# Reading the interface of a minibinder and a tetratricopeptide repeat protein

The target, a tetratricopeptide repeat protein from Thalassospira: MDRNGETPKMIKACAVMMMLAAPLLAGNAFAMGSSDSWSSEGTDLSAVTELVDTGMYDMAIDKIETMLEEDPENADLYNYLAYSQRKMGDFDSAAQNYERVLMIDPEHVGALEYQGELFLQTGKPEMAQENLARLEQLCGMDCEEYKTLASSITN

The starting design, a 65-residue minibinder: MIILDEEDKEEAKEIIAALDRRIAILRKKEAEVPPGSEEAQRLFKELIASLRIRNVFKKLLEENA

In silico complex, binder last:
């Protein structure tokens, strides 16, 4: 009888499948650089951006959570999720999801701006200043994300 | 191309179920620690890896449906 058939088999199968699937999963390096012609075939953000732009944040959240099951490394999805949660006043969930964006894409200027806004809303202006400095380093003082956060800090 | 017989399909479903349980545990643990902490970062990386593997098996089943 195979004494390894229950637990070790599943663990070994996961490891083997991870190695066999690595080239397909390494296609996450399809990321935007050289593959900016790469359309997100599993991820069309237009419906999400429409819901967010029209203020339908609860619907955006539901749709984004569904999309993340299929595309769990999509920084933009976490960013829209956090933005929608922040707009609905769920600051704890928004904080978690902005951190997820920046773990996936540390140079995500949109998330740096919005997380900065969240820091201001939650009484952490020193952390918003750190995000502003990071934005200046990444995109300069003329980028929209920098200017928007800087304005929020001074107002 | 990977072709699965019926025993392979059942094994893939068991792996997906085990990964779904692991994913649920990781999400709960991540929610219990401060955002941005080292522990939250490690849990999120592990969560992503589990989701990627689960999705590979799900796609494999779909291709053999």
């Amino acid at each position: 009888m195979d004494r390894n058939g229950e637990t070790p088999k599943m663990i070994k199968a996961c490891a083997v499948m991870m190695m066999l699937a690595a080239p397909l999963l390494a296609g996450n390096a399809f990321a935007m650089g050289s593959s900016d012609s790469w359309s997100s075939e599993g991820t069309d953000l237009s419906a999400v951006t429409e819901l967010v732009d029209t203020g339908m944040y609860d619907m955006a959240i539901d749709k984004i959570e569904t999309m993340l099951e299929e595309d769990p490394e999509n920084a933009d999805l976490y960013n829209y999720l956090a933005y929608s949660q922040r707009k609905m006043g769920d600051f704890d969930s928004a904080a978690q999801n902005y951190e997820r964006v920046l773990m996936i894409d540390p140079e995500h200027v949109g998330a740096l701006e919005y997380q900065g806004e969240l820091f201001l809303q939650t009484g952490k202006p020193e952390m918003a200043q750190e995000n502003l400095a990071r934005l200046e380093q990444l995109c300069g003082m003329d980028c929209e994300e920098y200017k928007t956060l800087a304005s929020s800090i001074t107002n | 191309m990977i072709i699965l017989d019926e025993e392979d399909k059942e094994e893939a479903k068991e792996i997906i179920a085990a990964l779904d349980r692991r994913i649920a545990i990781l999400r709960k643990k991540e929610a219990e620690v401060p955002p941005g902490s080292e522990e939250a970062q490690r849990l999120f990386k592990e969560l992503i890896a589990s989701l990627r593997i689960r999705n590979v098996f799900k796609k494999l089943l779909e291709e053999n449906a």

The site includes an acidic stretch of the target, where Glu69, Glu70 and Glu73 flank Pro72, and a largely nonpolar patch formed by Tyr78, Arg100, Met103 and Ile104. The binder meets both mainly through its second helix, which also reaches the target's Met17. Nothing here has been assayed: all structures and effects on binding are model predictions.

Each variant is made from the running best, initially the starting design, and compared with it.

## The nonpolar patch and the neighbouring loop

How does Phe44Tyr change affinity for the target?

Prediction: It probably lowers it sharply. Phe44, on the binder's second helix, nestles against target Tyr78, Arg100, Met103 and Ile104. Tyrosine adds only a hydroxyl, yet the binder can no longer be placed reliably. A plausible reading is that this snug spot accommodates the extra polar group poorly.

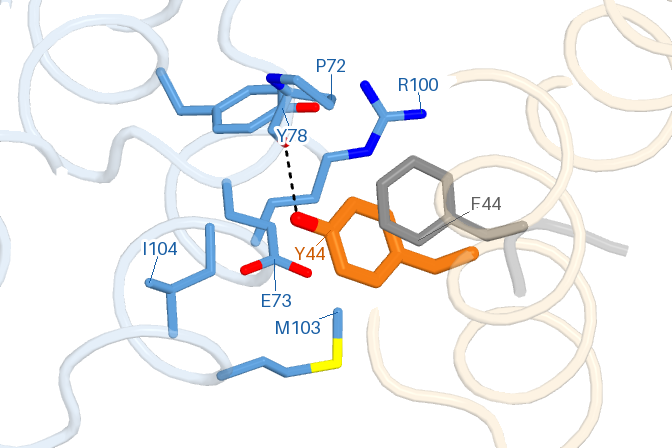
Phe44Tyr, with the old side chain in gray, the new one in orange, and target residues including Tyr78, Arg100, Met103 and Ile104 in blue. Dashes in these pictures mark polar contacts in a single prediction; the discussion ignores those that don't recur across predictions.

What is the net effect on binding when the running best is given Phe44Met?

Prediction: A large net loss is expected. The ring's packing against the patch gives way to an uncertain pose. Methionine is nonpolar but slender and flexible, which suggests that greasiness alone cannot replace a flat, rigid ring.

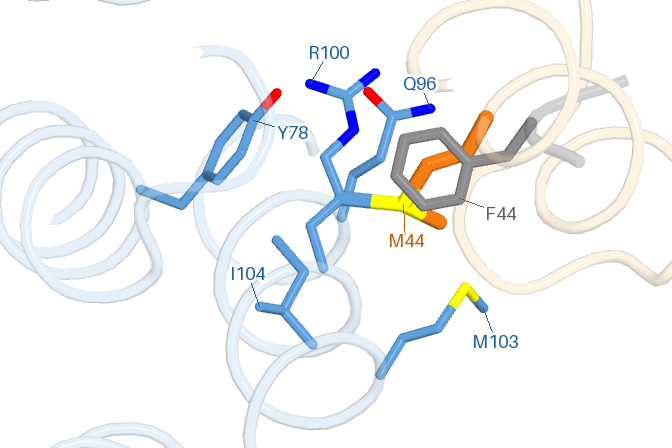
Phe44Met among target Tyr78, Gln96, Arg100, Met103 and Ile104.

Is Ile48Glu an upgrade?

Prediction: No, it is modelled as a severe downgrade. Binder Ile48, one helical turn beyond Phe44, rests on the target's loop residues Pro72 and Glu73. With glutamate, no dependable arrangement emerges, perhaps because it removes nonpolar packing and brings a negative charge near Glu73.

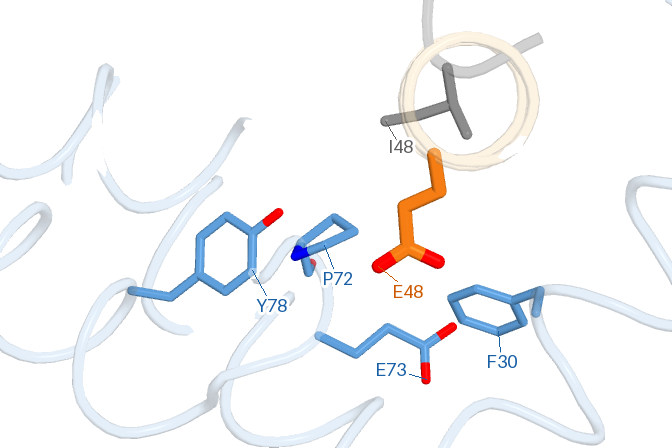
Ile48Glu beside target Phe30, Pro72, Glu73 and Tyr78.

Does Phe44Ile reduce how well the binder holds onto the target?

Prediction: Yes, the predicted hold is greatly reduced. Where phenylalanine spans the patch, isoleucine leaves the binder's position unresolved. Its shorter, branched side chain probably cannot cover the same surface.

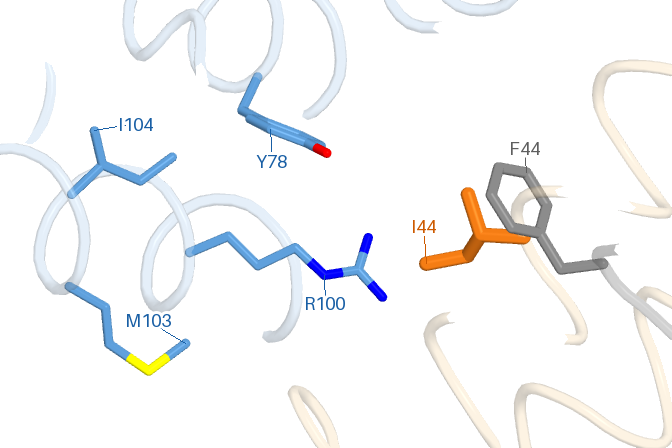
Phe44Ile with target Tyr78, Arg100, Met103 and Ile104.

How would you summarise the binding consequence of Ile48Val?

Prediction: Enhanced binding is expected, and this variant becomes the running best. Isoleucine touches target Pro72 and Glu73, whereas valine keeps the Glu73 contact, and binder Glu46 newly meets target Pro23. Valine stays nonpolar, unlike glutamate, and being one carbon smaller than isoleucine may let the helix settle more comfortably.

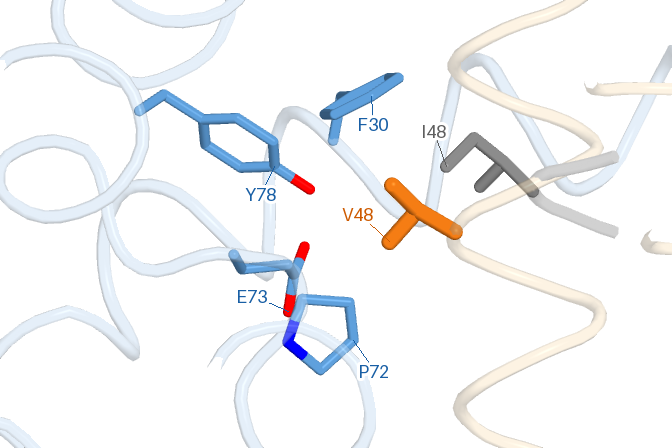
Ile48Val beside target Phe30, Pro72, Glu73 and Tyr78.

## Along the acidic stretch

How does Leu51Tyr change affinity for the target?

Prediction: It probably lowers it a great deal. Leu51, on the binder's second helix, lies against target Pro72. Tyrosine touches both Pro72 and Glu69, but binder Arg27 loses its salt bridge to that glutamate. The bulky ring may crowd this part of the site.

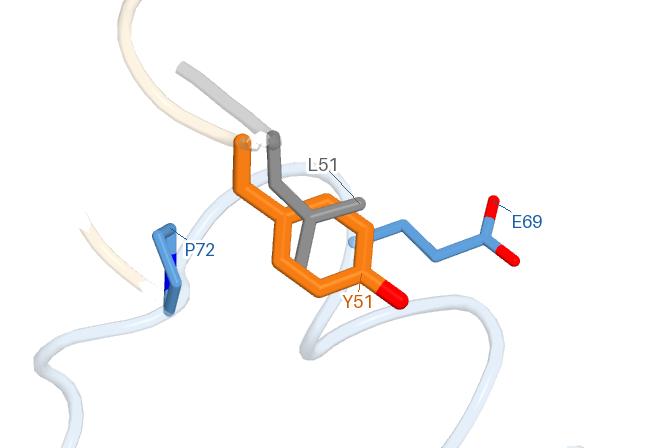
Leu51Tyr next to target Glu69 and Pro72.

What is the net effect on binding of introducing Asn55Phe?

Prediction: A net gain is computed, so Phe55 joins Val48 in the running best. Asn55, further along the same helix, hydrogen-bonds to the backbone of target Glu69, while phenylalanine leans on Glu70 instead. The carbon stem of a glutamate can offer a ring useful packing, which may be the advantage here.

The binder also shifts. Its Pro35 and Arg52 gain contacts with target Glu99 and Pro72, while its Ile15 and Leu19 leave target Ala15 and Met19. Target Glu69 gains a salt bridge from binder Lys58 and loses the one from Arg27, so that older bridge appears dispensable.

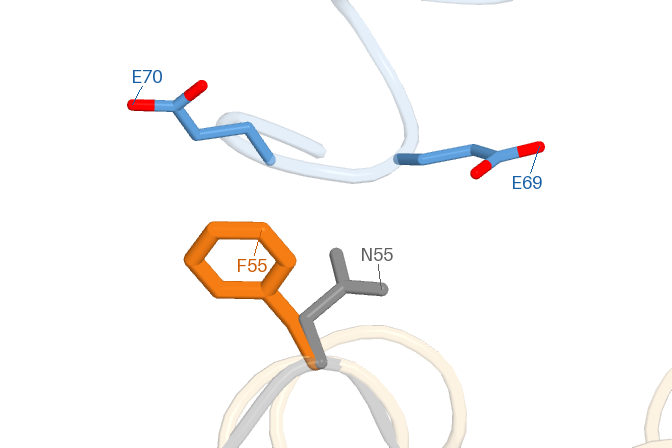
Asn55Phe near target Glu69 and Glu70, with the old binder laid onto the new pose.

Is Phe55Tyr an upgrade?

Prediction: No, more of a sidegrade in predicted binding, and Phe55 stays. Both rings lie against target Glu70, although the bridge from binder Lys58 to target Glu69 disappears. The ring seems to be what matters, with the hydroxyl bringing no net benefit.

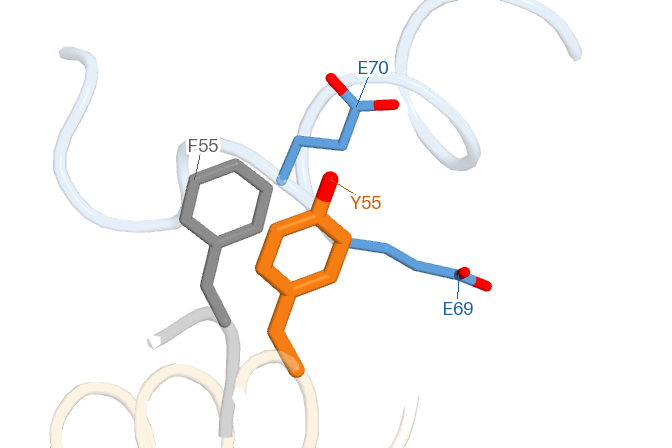
Phe55Tyr near target Glu69 and Glu70.

Does Leu51Ile loosen the binder's hold on the target?

Prediction: No, the modelled hold becomes firmer, and Ile51 is carried forward. Isoleucine keeps leucine's contact with target Pro72 and adds Glu69. Elsewhere, binder Glu7 forms a salt bridge with target Lys9, and binder Arg52 reaches target Leu24. Since tyrosine also touches Pro72 and Glu69 yet fares badly, the benefit probably lies in isoleucine's compact shape.

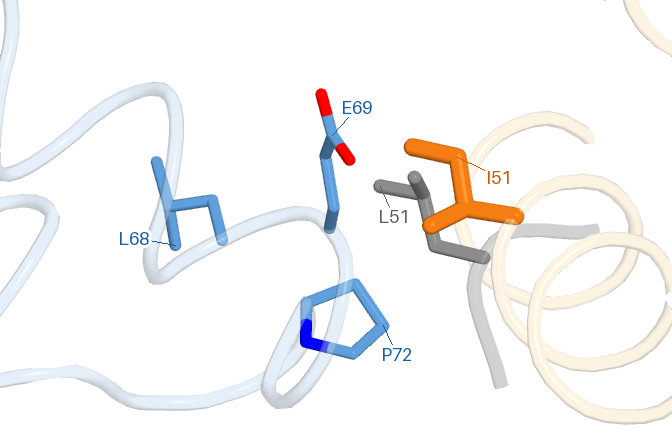
Leu51Ile with target Leu68, Glu69 and Pro72.

## The binder's N-terminus and the nonpolar patch

How would you sum up the effect of Ile3Val on binding?

Prediction: Binding is expected to be essentially unaltered, and the change is not kept. Binder position 3 sits in a loop, where neither side chain touches the target consistently. The pose moves, separating binder Glu7 from target Lys9 and binder Arg52 from target Leu24, at no evident cost.

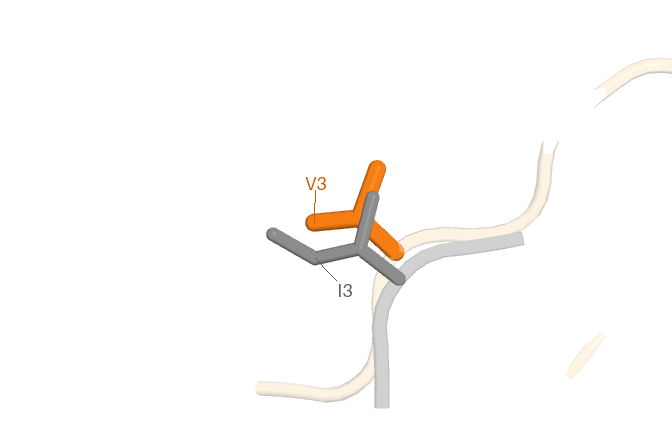
Ile3Val, with the old binder laid onto the new pose and no target residue close enough to draw.

How does Phe44Tyr change affinity now that Val48, Ile51 and Phe55 are in place?

Prediction: It probably lowers it steeply. This time tyrosine can be placed: it retains target Arg100, Met103 and Ile104 and hydrogen-bonds to the backbone of Pro72, but loses phenylalanine's contact with Tyr78. The binder moves so that its Leu4, Asp8 and Phe57 meet target Ile11, while its Arg52 and Phe57 leave target Leu24 and Met17. Satisfying the hydroxyl may pull the ring out of its best seat.

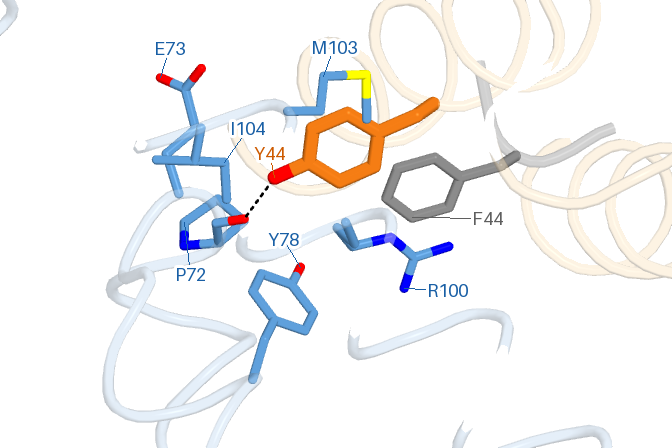
Phe44Tyr among target Pro72, Glu73, Tyr78, Arg100, Met103 and Ile104.

What is the net effect on binding when the running best takes on Ile3Lys?

Prediction: No net effect is expected, so Ile3 remains. Lysine, like isoleucine, finds no lasting partner on the target, which may be why its charge is tolerated. The pose shifts, and binder Arg52 parts from target Leu24.

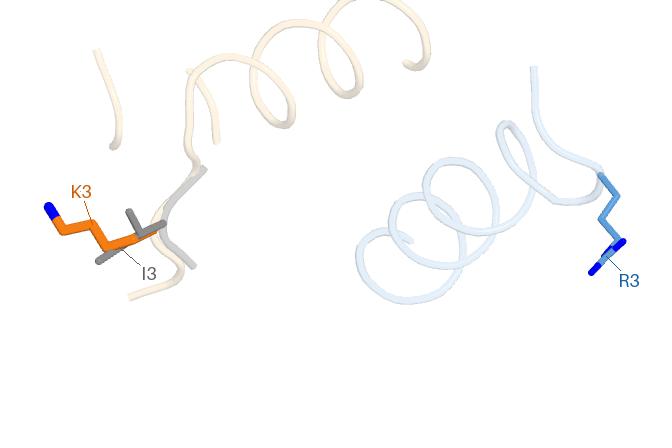
Ile3Lys with target Arg3.

Is Ile3Met an upgrade?

Prediction: No, it is modelled as a sidegrade and is not adopted. Methionine engages the target no more steadily than isoleucine does. The binder again moves and its Arg52 loses target Leu24, a contact that appears to matter little.

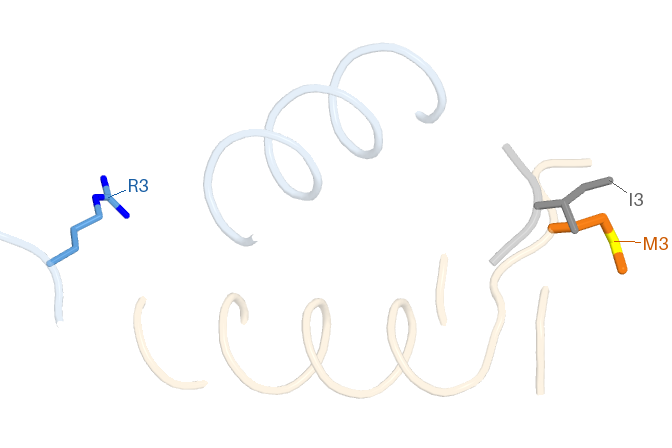
Ile3Met with target Arg3.

Does Ile3Tyr weaken the binder's grip on the target?

Prediction: No, the computed grip is about the same, and the running best stands. Neither residue makes a persistent contact. Tolerance of even a large ring suggests that this loop position lies outside the working interface.

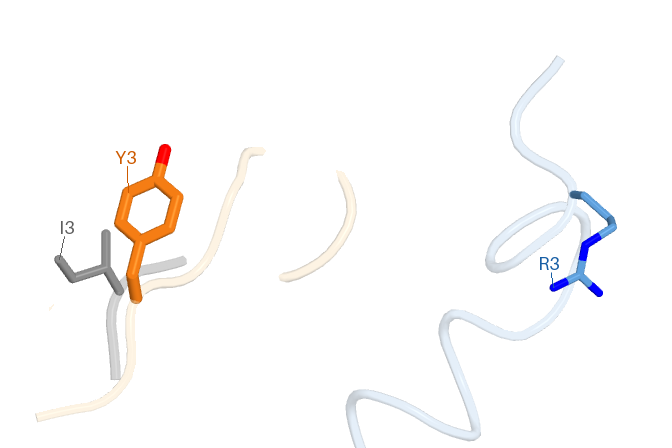
Ile3Tyr with target Arg3.

In brief, what does Phe44Ile do to binding in the present running best?

Prediction: Greatly reduced binding is expected. Without the ring against target Tyr78, Arg100, Met103 and Ile104, the binder again has no trustworthy placement. The gains further along the helix apparently cannot make up for it.

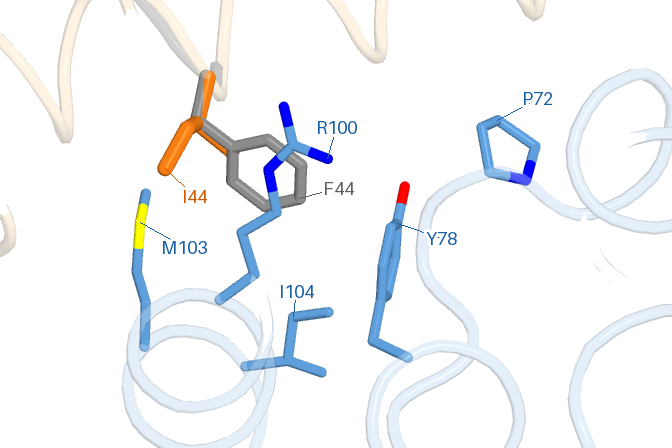
Phe44Ile, laid onto the earlier design's pose, with target Pro72, Tyr78, Arg100, Met103 and Ile104.

## The target's charged surfaces

How does Asp8Glu change affinity for the target?

Prediction: It probably leaves it unchanged, and Asp8 is retained. On the binder's first helix, Asp8 forms a salt bridge with target Lys12. The longer glutamate keeps the bridge and adds packing against that lysine, while binder Arg52 loses target Leu24. Either acid seems able to supply the charge pairing.

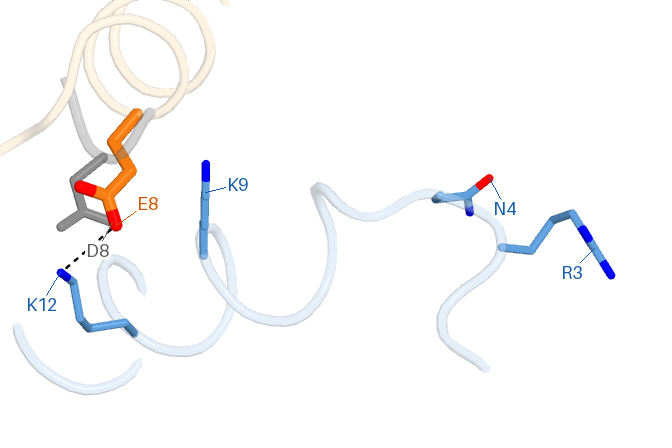
Asp8Glu near target Arg3, Asn4, Lys9 and Lys12.

What is the net effect of Phe55Ser on binding?

Prediction: A large net loss is computed, so Phe55 is kept. The ring rests on target Glu70, whereas serine only grazes Glu69 and Glu70. The binder shifts, and its Arg54 gains a salt bridge to target Glu69. Meanwhile, target Lys9 loses packing from binder Glu7 and Glu11, along with the Glu7 salt bridge. As with asparagine, a small polar side chain probably offers too little packing surface here.

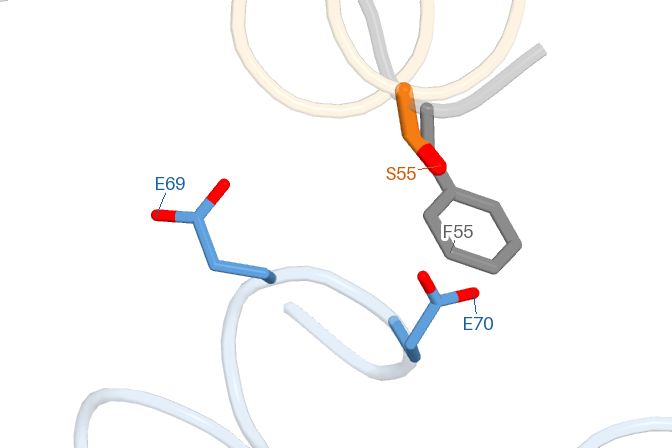
Phe55Ser beside target Glu69 and Glu70.

## The whole interface

The overall best design is Ile48Val + Leu51Ile + Asn55Phe, which is predicted to bind far better than the start and has a confidently modelled interface.

Its sequence: MIILDEEDKEEAKEIIAALDRRIAILRKKEAEVPPGSEEAQRLFKELVASIRIRFVFKKLLEENA

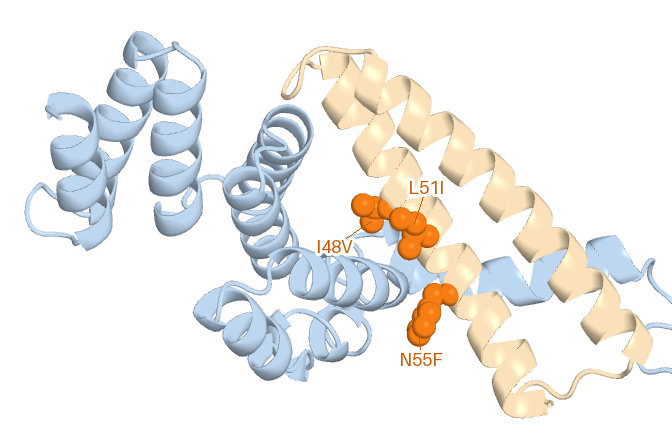
The whole final complex, with the target in pale blue, the binder in pale orange, and the side chains that differ from the start as orange spheres.

The predictions favor an interface carried by binder positions 44, 48, 51 and 55, along one face of the second helix. Position 44 calls for phenylalanine against target Tyr78, Arg100, Met103 and Ile104. Compact, branched, nonpolar side chains do best around target Pro72, with valine at 48 and isoleucine at 51. Position 55 wants an aromatic ring, phenylalanine or tyrosine, against target Glu70.

Salt bridges surround this core, pairing binder Glu7, Asp8, Glu30, Arg52 and Lys58 with target Lys9, Lys12, Arg100, Glu73 and Glu69 respectively, though no variant isolates their worth. Binder position 8 accepts either acid, and position 3 is indifferent to every replacement tried.

The predictions argue against tyrosine, methionine or isoleucine at 44, glutamate at 48, a bulky ring at 51, and small polar residues at 55. Even along the target's acidic stretch, they favor well-fitted nonpolar packing.